# Designing a minibinder for human LAMTOR5

The binder covers a surface of human Ragulator complex protein LAMTOR5 where an exposed strand edge runs beside a helix, with hydrophobic side chains between them and a loop at one end.

Target sequence: MEATLEQHLEDTMKNPSIVGVLCTDSQGLNLGCRGTLSDEHAGVISVLAQQAAKLTSDPTDIPVVCLESDNGNIMIQKHDGITVAVHKMAS

Starting binder, 78 residues: SFANSTMFRVRFHEAKIGQTPEEIEAEVRKDLAEAGNNAVVRKVMTMDLGGRDYAAVFFTMEEDGRTRDYLEVFELRN

Co-folded model of the target and the binder:
């Protein structure tokens, strides 16, 4: 199980524009991370995904949170209790 | 695919020392009005992120026939 998740994290990082990745569970615990995203980000990422889901009017809409910054974007989406965040640098 | 999903565009800021959520809401509303955009503030909320308090202002804008969703998030400071 851990080897499978760790492999998916490694595969994600093979994209040259991706500089960080992190997965959390429904409680915001870090399930695994690489690059610019680390354990200290897990709680904030999880809560933002949960709050975004409350802001949509359609319960089947799984929103994407895009954290915009001068250091690229962090794209966050929650599916089935797993939240995935990907940090992508602009060209 | 993100084409069929709502995207919340989020930016983080630090509030001024001692600034309250109500003062942040008022400042955001003033800035949106001065920019001359068609933004509508939809919700103002507070949240605990990693043991720190934040105020968030959710607003929407109509741009090129599309509604865009924005969230400005301010770390509260004592």

All structures and effects on binding here are computed predictions, not measurements. Each step mutates the current lead, the best design so far, and only improvements carry forward. In every contact described, the binder's residue comes first and the target's second.

## The strand edge and the helix beside it

Problem 1: Binder Ser5 hydrogen-bonds to the target's Ile62 backbone, Met7 lies against Cys66 and Met75, and Lys43 grazes Leu55. What follows from Ser5 to Tyr, Met7 to Val and Lys43 to Ile?

Solution: Predicted binding is far weaker. No reliable pose emerges, so contacts cannot reveal which mutation is responsible.

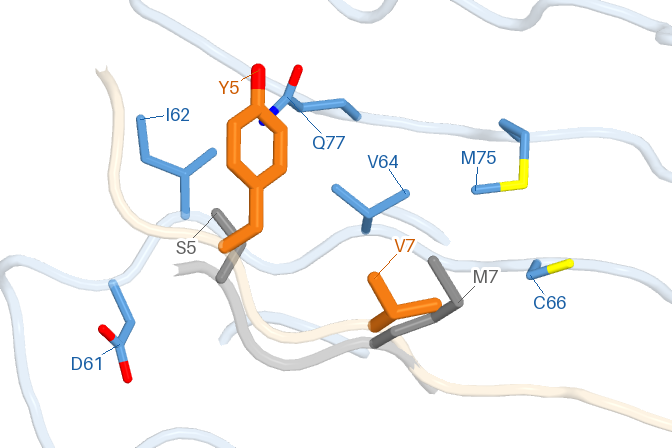
Ser5 to Tyr and Met7 to Val (old side chains gray, new orange) near target Ile62, Cys66 and Met75 (blue). Here and below, any dashes link polar atoms that lie close in one sampled model; the text follows the consensus of the predictions, so the two can differ.

Problem 2: Glu22 has no lasting target contact, and Gly50 brushes Val44. What do Glu22 to Ala and Gly50 to Asp do?

Solution: Predicted affinity is about the same. Asp50 settles against Gly43 and Val44, without evident benefit.

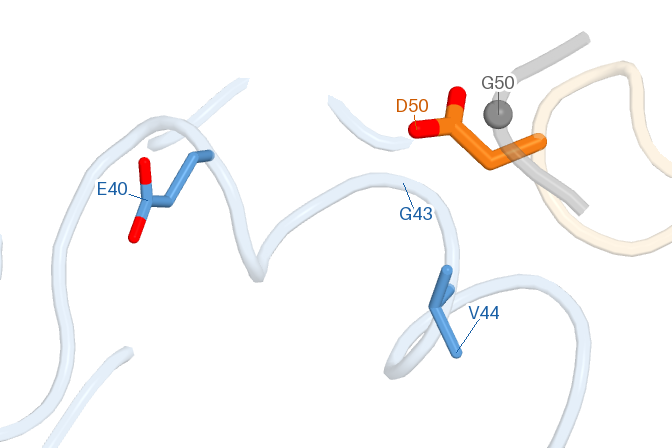
Gly50 to Asp near target Glu40, Gly43 and Val44.

Problem 3: Met7 touches Cys66 and Met75, while Ala35 has no regular partner. How do Met7 to Val and Ala35 to Lys fare?

Solution: Predicted binding hardly changes. Val7 only skims Val64 and Cys66, suggesting that methionine's reach is dispensable.

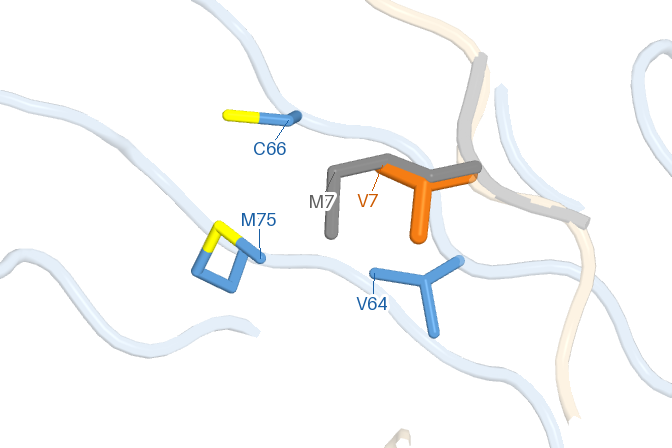
Met7 to Val near target Val64, Cys66 and Met75.

Problem 4: Leu49 rests on Val47, and Gly50 brushes Val44. What about Leu49 to Ile with Gly50 to Val?

Solution: This design is predicted to bind better and becomes the current lead. Ile49 spans Val44 and Val47, Val50 meets Gly43, and Phe12 gains Leu67. Broader hydrophobic coverage probably helps.

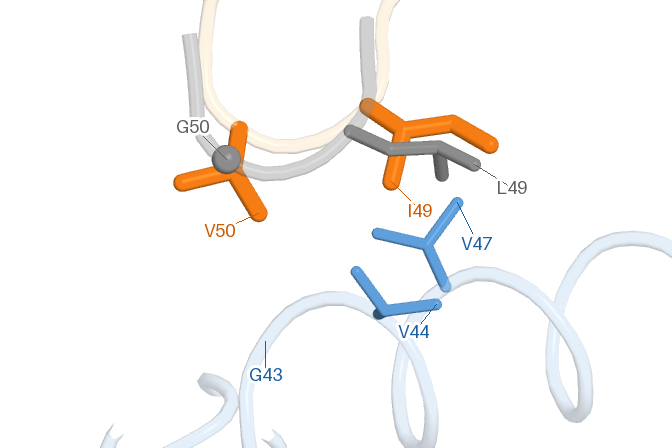
Leu49 to Ile and Gly50 to Val near target Gly43, Val44 and Val47.

Problem 5: Thr6 hydrogen-bonds to Asp61 and Val64, Arg9 grazes Cys66 and Glu68, and Val50 touches Gly43. What comes of Thr6 to Tyr, Arg9 to Val and Val50 to Tyr?

Solution: Predicted affinity stays roughly level. Tyr6 bonds to Ser57 instead of Asp61, Val9 touches Glu68, and Tyr50 bonds to the Gly43 backbone. Gains and losses may cancel.

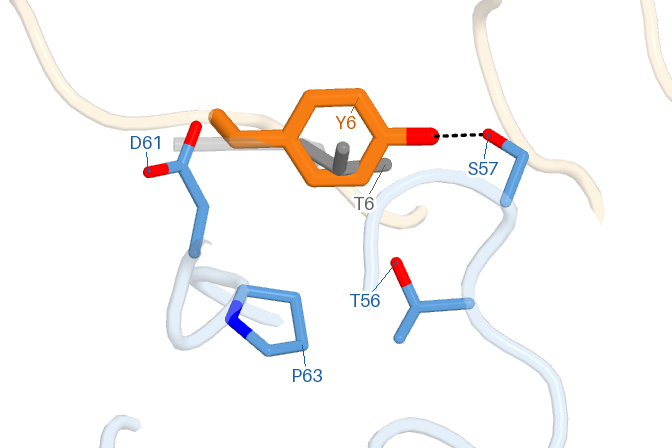
Thr6 to Tyr near target Ser57, Asp61 and Pro63.

Problem 6: Lys16 makes no consistent contact, and Val50 sits on Gly43. What do Lys16 to Pro and Val50 to Asp bring?

Solution: Predicted binding is far stronger, and both mutations carry forward. Asp50 only skims Glu40, Gly43 and Val44, but Phe12 gains Val44 and Phe58 gains Leu55. Proline may stiffen its loop, and aspartate may suit an exposed turn; their contributions cannot be separated.

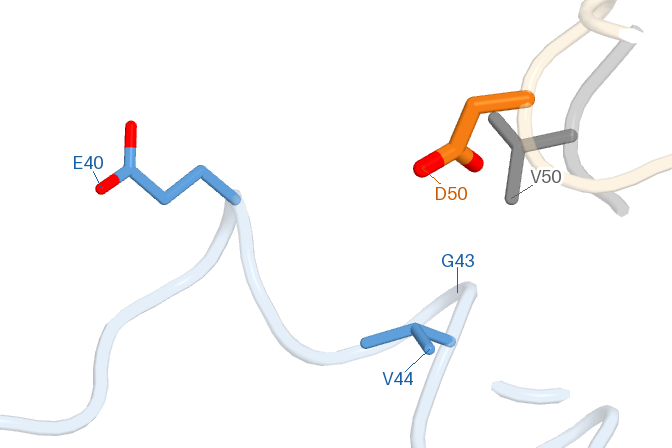
Val50 to Asp near target Glu40, Gly43 and Val44.

## The helix face and the hydrophobic groove

Problem 7: Ala35 lacks a steady partner, Met47 touches Val47, and Phe58 touches Leu55. How do Ala35 to Ile, Met47 to Leu and Phe58 to Tyr fare?

Solution: Predicted affinity increases, and all three join the current lead. Leu47 lies against Gln51, while Tyr58 keeps Leu55. Leucine may fit the helix better, though the contacts offer no clear explanation.

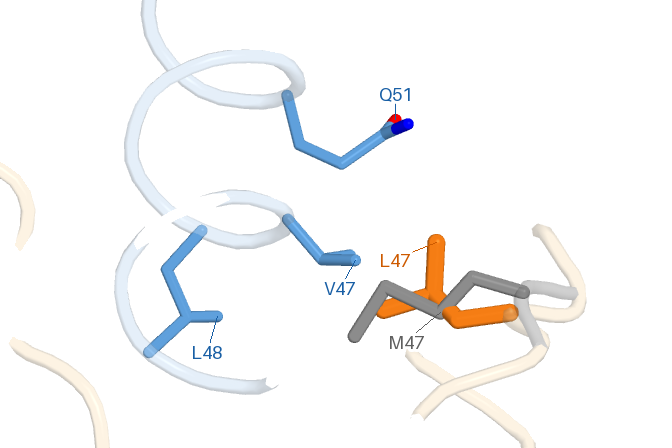
Met47 to Leu near target Val47, Leu48 and Gln51.

Problem 8: Leu47 meets Gln51, and Ile49 covers Val44 and Val47. What follows from Leu47 to Phe and Ile49 to Leu?

Solution: This is expected to be a much weaker binder. Phe47 touches Val47 and Gln51, Leu49 shifts to Gly43 and Val44, and Val10 loses Leu48. The bulky ring may disturb packing along the helix.

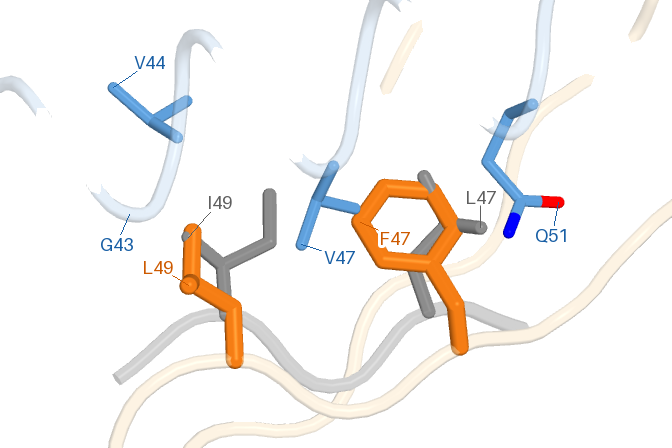
Leu47 to Phe and Ile49 to Leu near target Val44, Val47 and Gln51.

Problem 9: Phe8 nestles among Ala52, Leu55, Thr56 and Pro63, and Phe12 against Val44, Leu48 and Leu67. What about Phe8 to Tyr with Phe12 to Leu?

Solution: Predicted binding is essentially unchanged. Tyr8 loses only Thr56, and Leu12 retains just Leu67. Both sites apparently accept another sizeable, mostly nonpolar side chain.

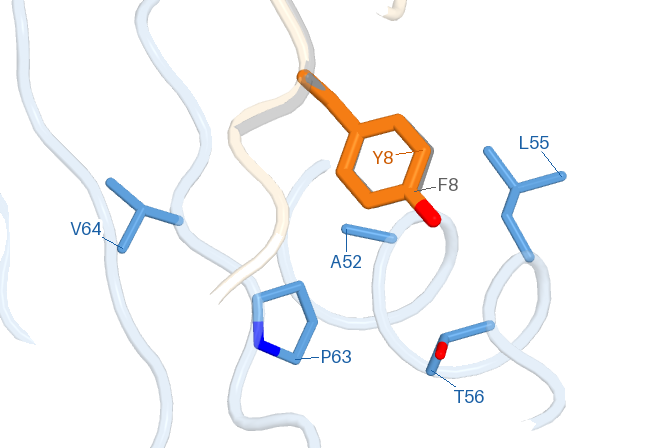
Phe8 to Tyr near target Ala52, Leu55 and Pro63.

Problem 10: Phe8 occupies that same pocket, and Leu47 meets Gln51. What do Phe8 to Leu and Leu47 to His do?

Solution: Predicted affinity decreases sharply. Within the pocket Leu8 reaches only Ala52; His47 keeps Gln51, but Val10 loses Leu48. An emptier pocket, the polar histidine, or both could be responsible.

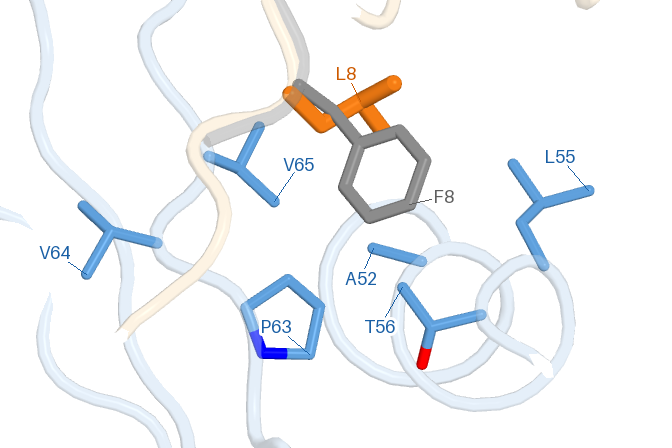
Phe8 to Leu near target Ala52, Leu55, Thr56 and Pro63.

Problem 11: Met45 grazes Gln51 and Leu55, and Tyr58 leans on Leu55. What comes of Met45 to Val and Tyr58 to His?

Solution: The design is predicted to bind about equally well. Val45 brushes Gln51 and His58 retains Leu55. Binder Lys43 and Leu71 also reach Leu55, perhaps compensating for the smaller side chains.

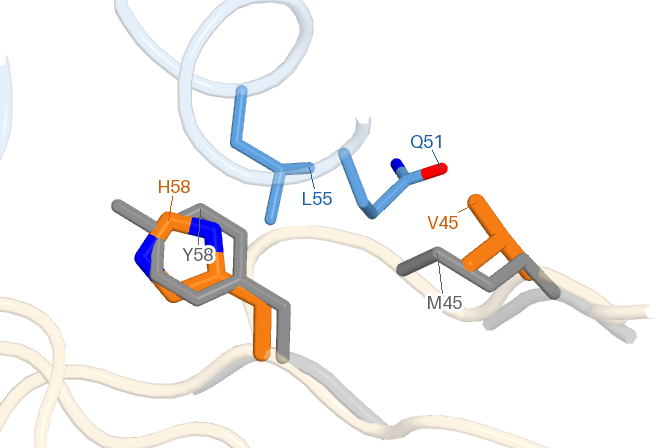
Met45 to Val and Tyr58 to His near target Gln51 and Leu55.

Problem 12: Leu47 rests on Gln51, while Asp48 skims Val47. How do Leu47 to Arg and Asp48 to Ile fare?

Solution: Predicted binding is weaker. Ile48 finds no stable partner, and Val10 loses Leu48. Arg47 hydrogen-bonds to Gln51 but approaches Lys54, so charge repulsion may outweigh the new bond.

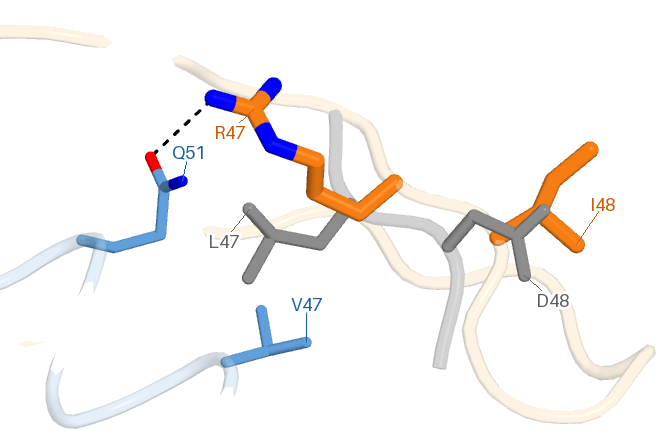
Leu47 to Arg and Asp48 to Ile near target Val47 and Gln51.

## The paired strands and neighboring loops

Problem 13: Phe8 fills its pocket, and Val10 touches Leu48, Val65 and Leu67; both pair with the target strand's backbone. What about Phe8 to Ile with Val10 to Ile?

Solution: The design is predicted to bind worse. Ile8 loses Thr56, while Ile10 keeps valine's partners and the pairing survives. These contacts explain little, though crowding at position 10 is possible.

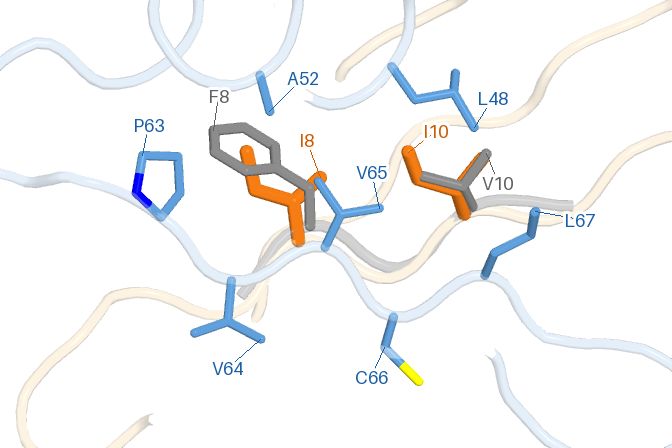
Phe8 to Ile and Val10 to Ile near target Leu48, Ala52 and Leu67.

Problem 14: Thr6 hydrogen-bonds to Asp61 and Val64, and Asp50 brushes Glu40, Gly43 and Val44. What follows from Thr6 to Asp and Asp50 to Asn?

Solution: Predicted affinity decreases greatly. Asp6 stays near Asp61 without bonding to it, and the two negative charges probably repel. Asn50 just grazes Gly43, and Arg11 loses its salt bridge to Glu68.

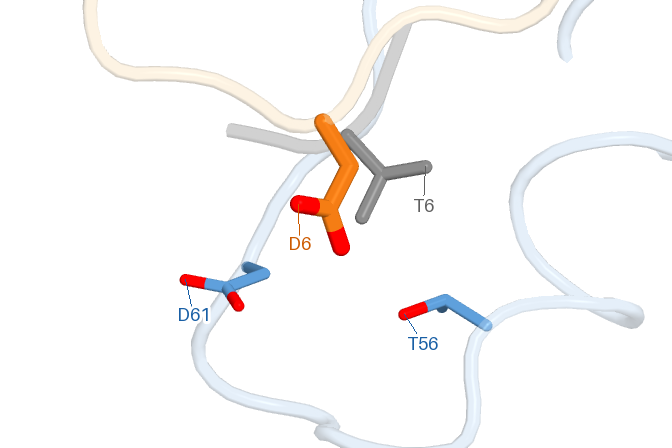
Thr6 to Asp near target Thr56 and Asp61.

Problem 15: With Thr6 bonded to Asp61 and Phe8 in its pocket, what do Thr6 to Val and Phe8 to Leu do?

Solution: Predicted binding holds about steady. Val6 touches Thr56, Leu8 reaches only Ala52 in the pocket, and both keep their strand pairing. A new hydrogen bond from Tyr58 to the Leu55 backbone may compensate. Leu8 is thus tolerable here, which casts suspicion on His47 in step 10.

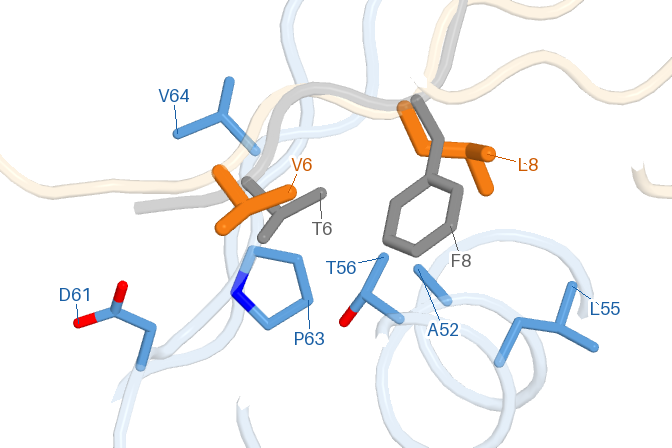
Thr6 to Val and Phe8 to Leu near target Ala52, Thr56 and Asp61.

Problem 16: Ala3 has no persistent contact, and Tyr58 leans on Leu55. How do Ala3 to His and Tyr58 to Thr fare?

Solution: A far weaker binder is expected. His3 finds no steady partner and Thr58 still touches Leu55, but Ser5 loses Ile62, Phe8 loses Ala52, and Val10 loses Leu48. A ring at position 58 may help seat the binder.

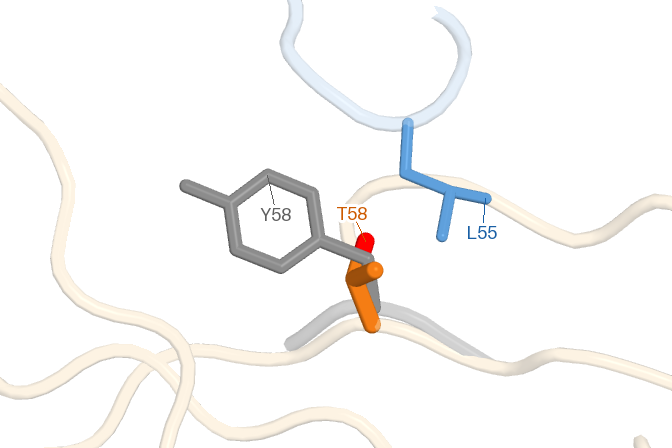
Tyr58 to Thr near target Leu55, with the old binder overlaid on the new pose.

Problem 17: Ala3 lacks a regular partner, Thr6 bonds to Asp61 and Val64, and Val10 touches Leu48, Val65 and Leu67. What comes of Ala3 to Tyr, Thr6 to Tyr and Val10 to Leu?

Solution: The design is predicted to bind far worse, and its placement is too uncertain to assign contacts. Since Tyr6 is tolerated in step 5, Leu10 or Tyr3 seems the likelier cause.

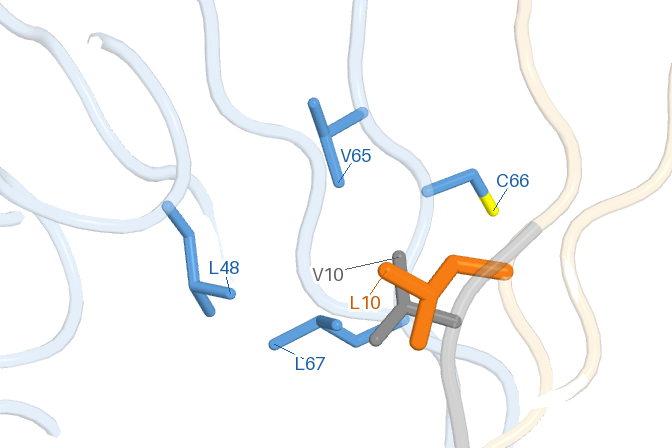
Val10 to Leu near target Leu48, Val65 and Leu67.

## The whole interface

The best design comes from step 7 and is predicted to bind far better than the start. It carries Pro16, Ile35, Leu47, Ile49, Asp50 and Tyr58.

Final sequence: SFANSTMFRVRFHEAPIGQTPEEIEAEVRKDLAEIGNNAVVRKVMTLDIDGRDYAAVYFTMEEDGRTRDYLEVFELRN

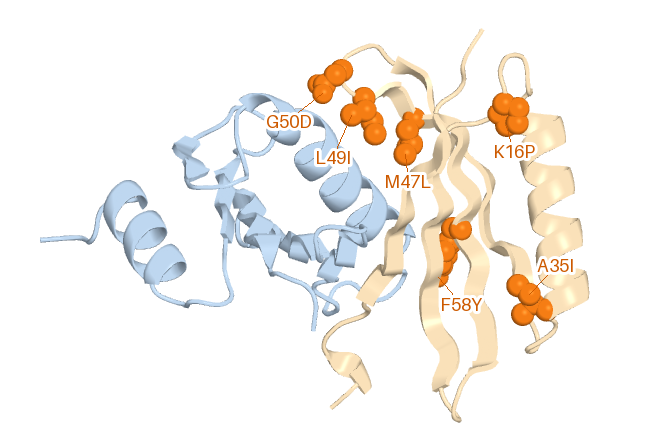
The final complex, with the target pale blue, the binder pale orange, and side chains that differ from the start as orange spheres.

The predictions favor a binder whose positions 6, 8 and 10 pair backbones with target Val64, Cys66 and Glu68. Binder position 8 suits a large hydrophobic side chain, with Tyr or Leu tolerated in some combinations. Position 10 is best left as Val, whose contact with target Leu48 vanishes in several designs predicted to bind worse. Position 12 accepts Phe or Leu.

Along the target helix, the predictions favor aliphatic Leu47 and Ile49, Asp50 in the adjoining binder loop, and a ring at position 58 against target Leu55. They disfavor negative charge near target Asp61, positive charge near target Lys54, rings at binder position 47, and larger side chains at position 10. Because every step combines mutations, these preferences remain inferences.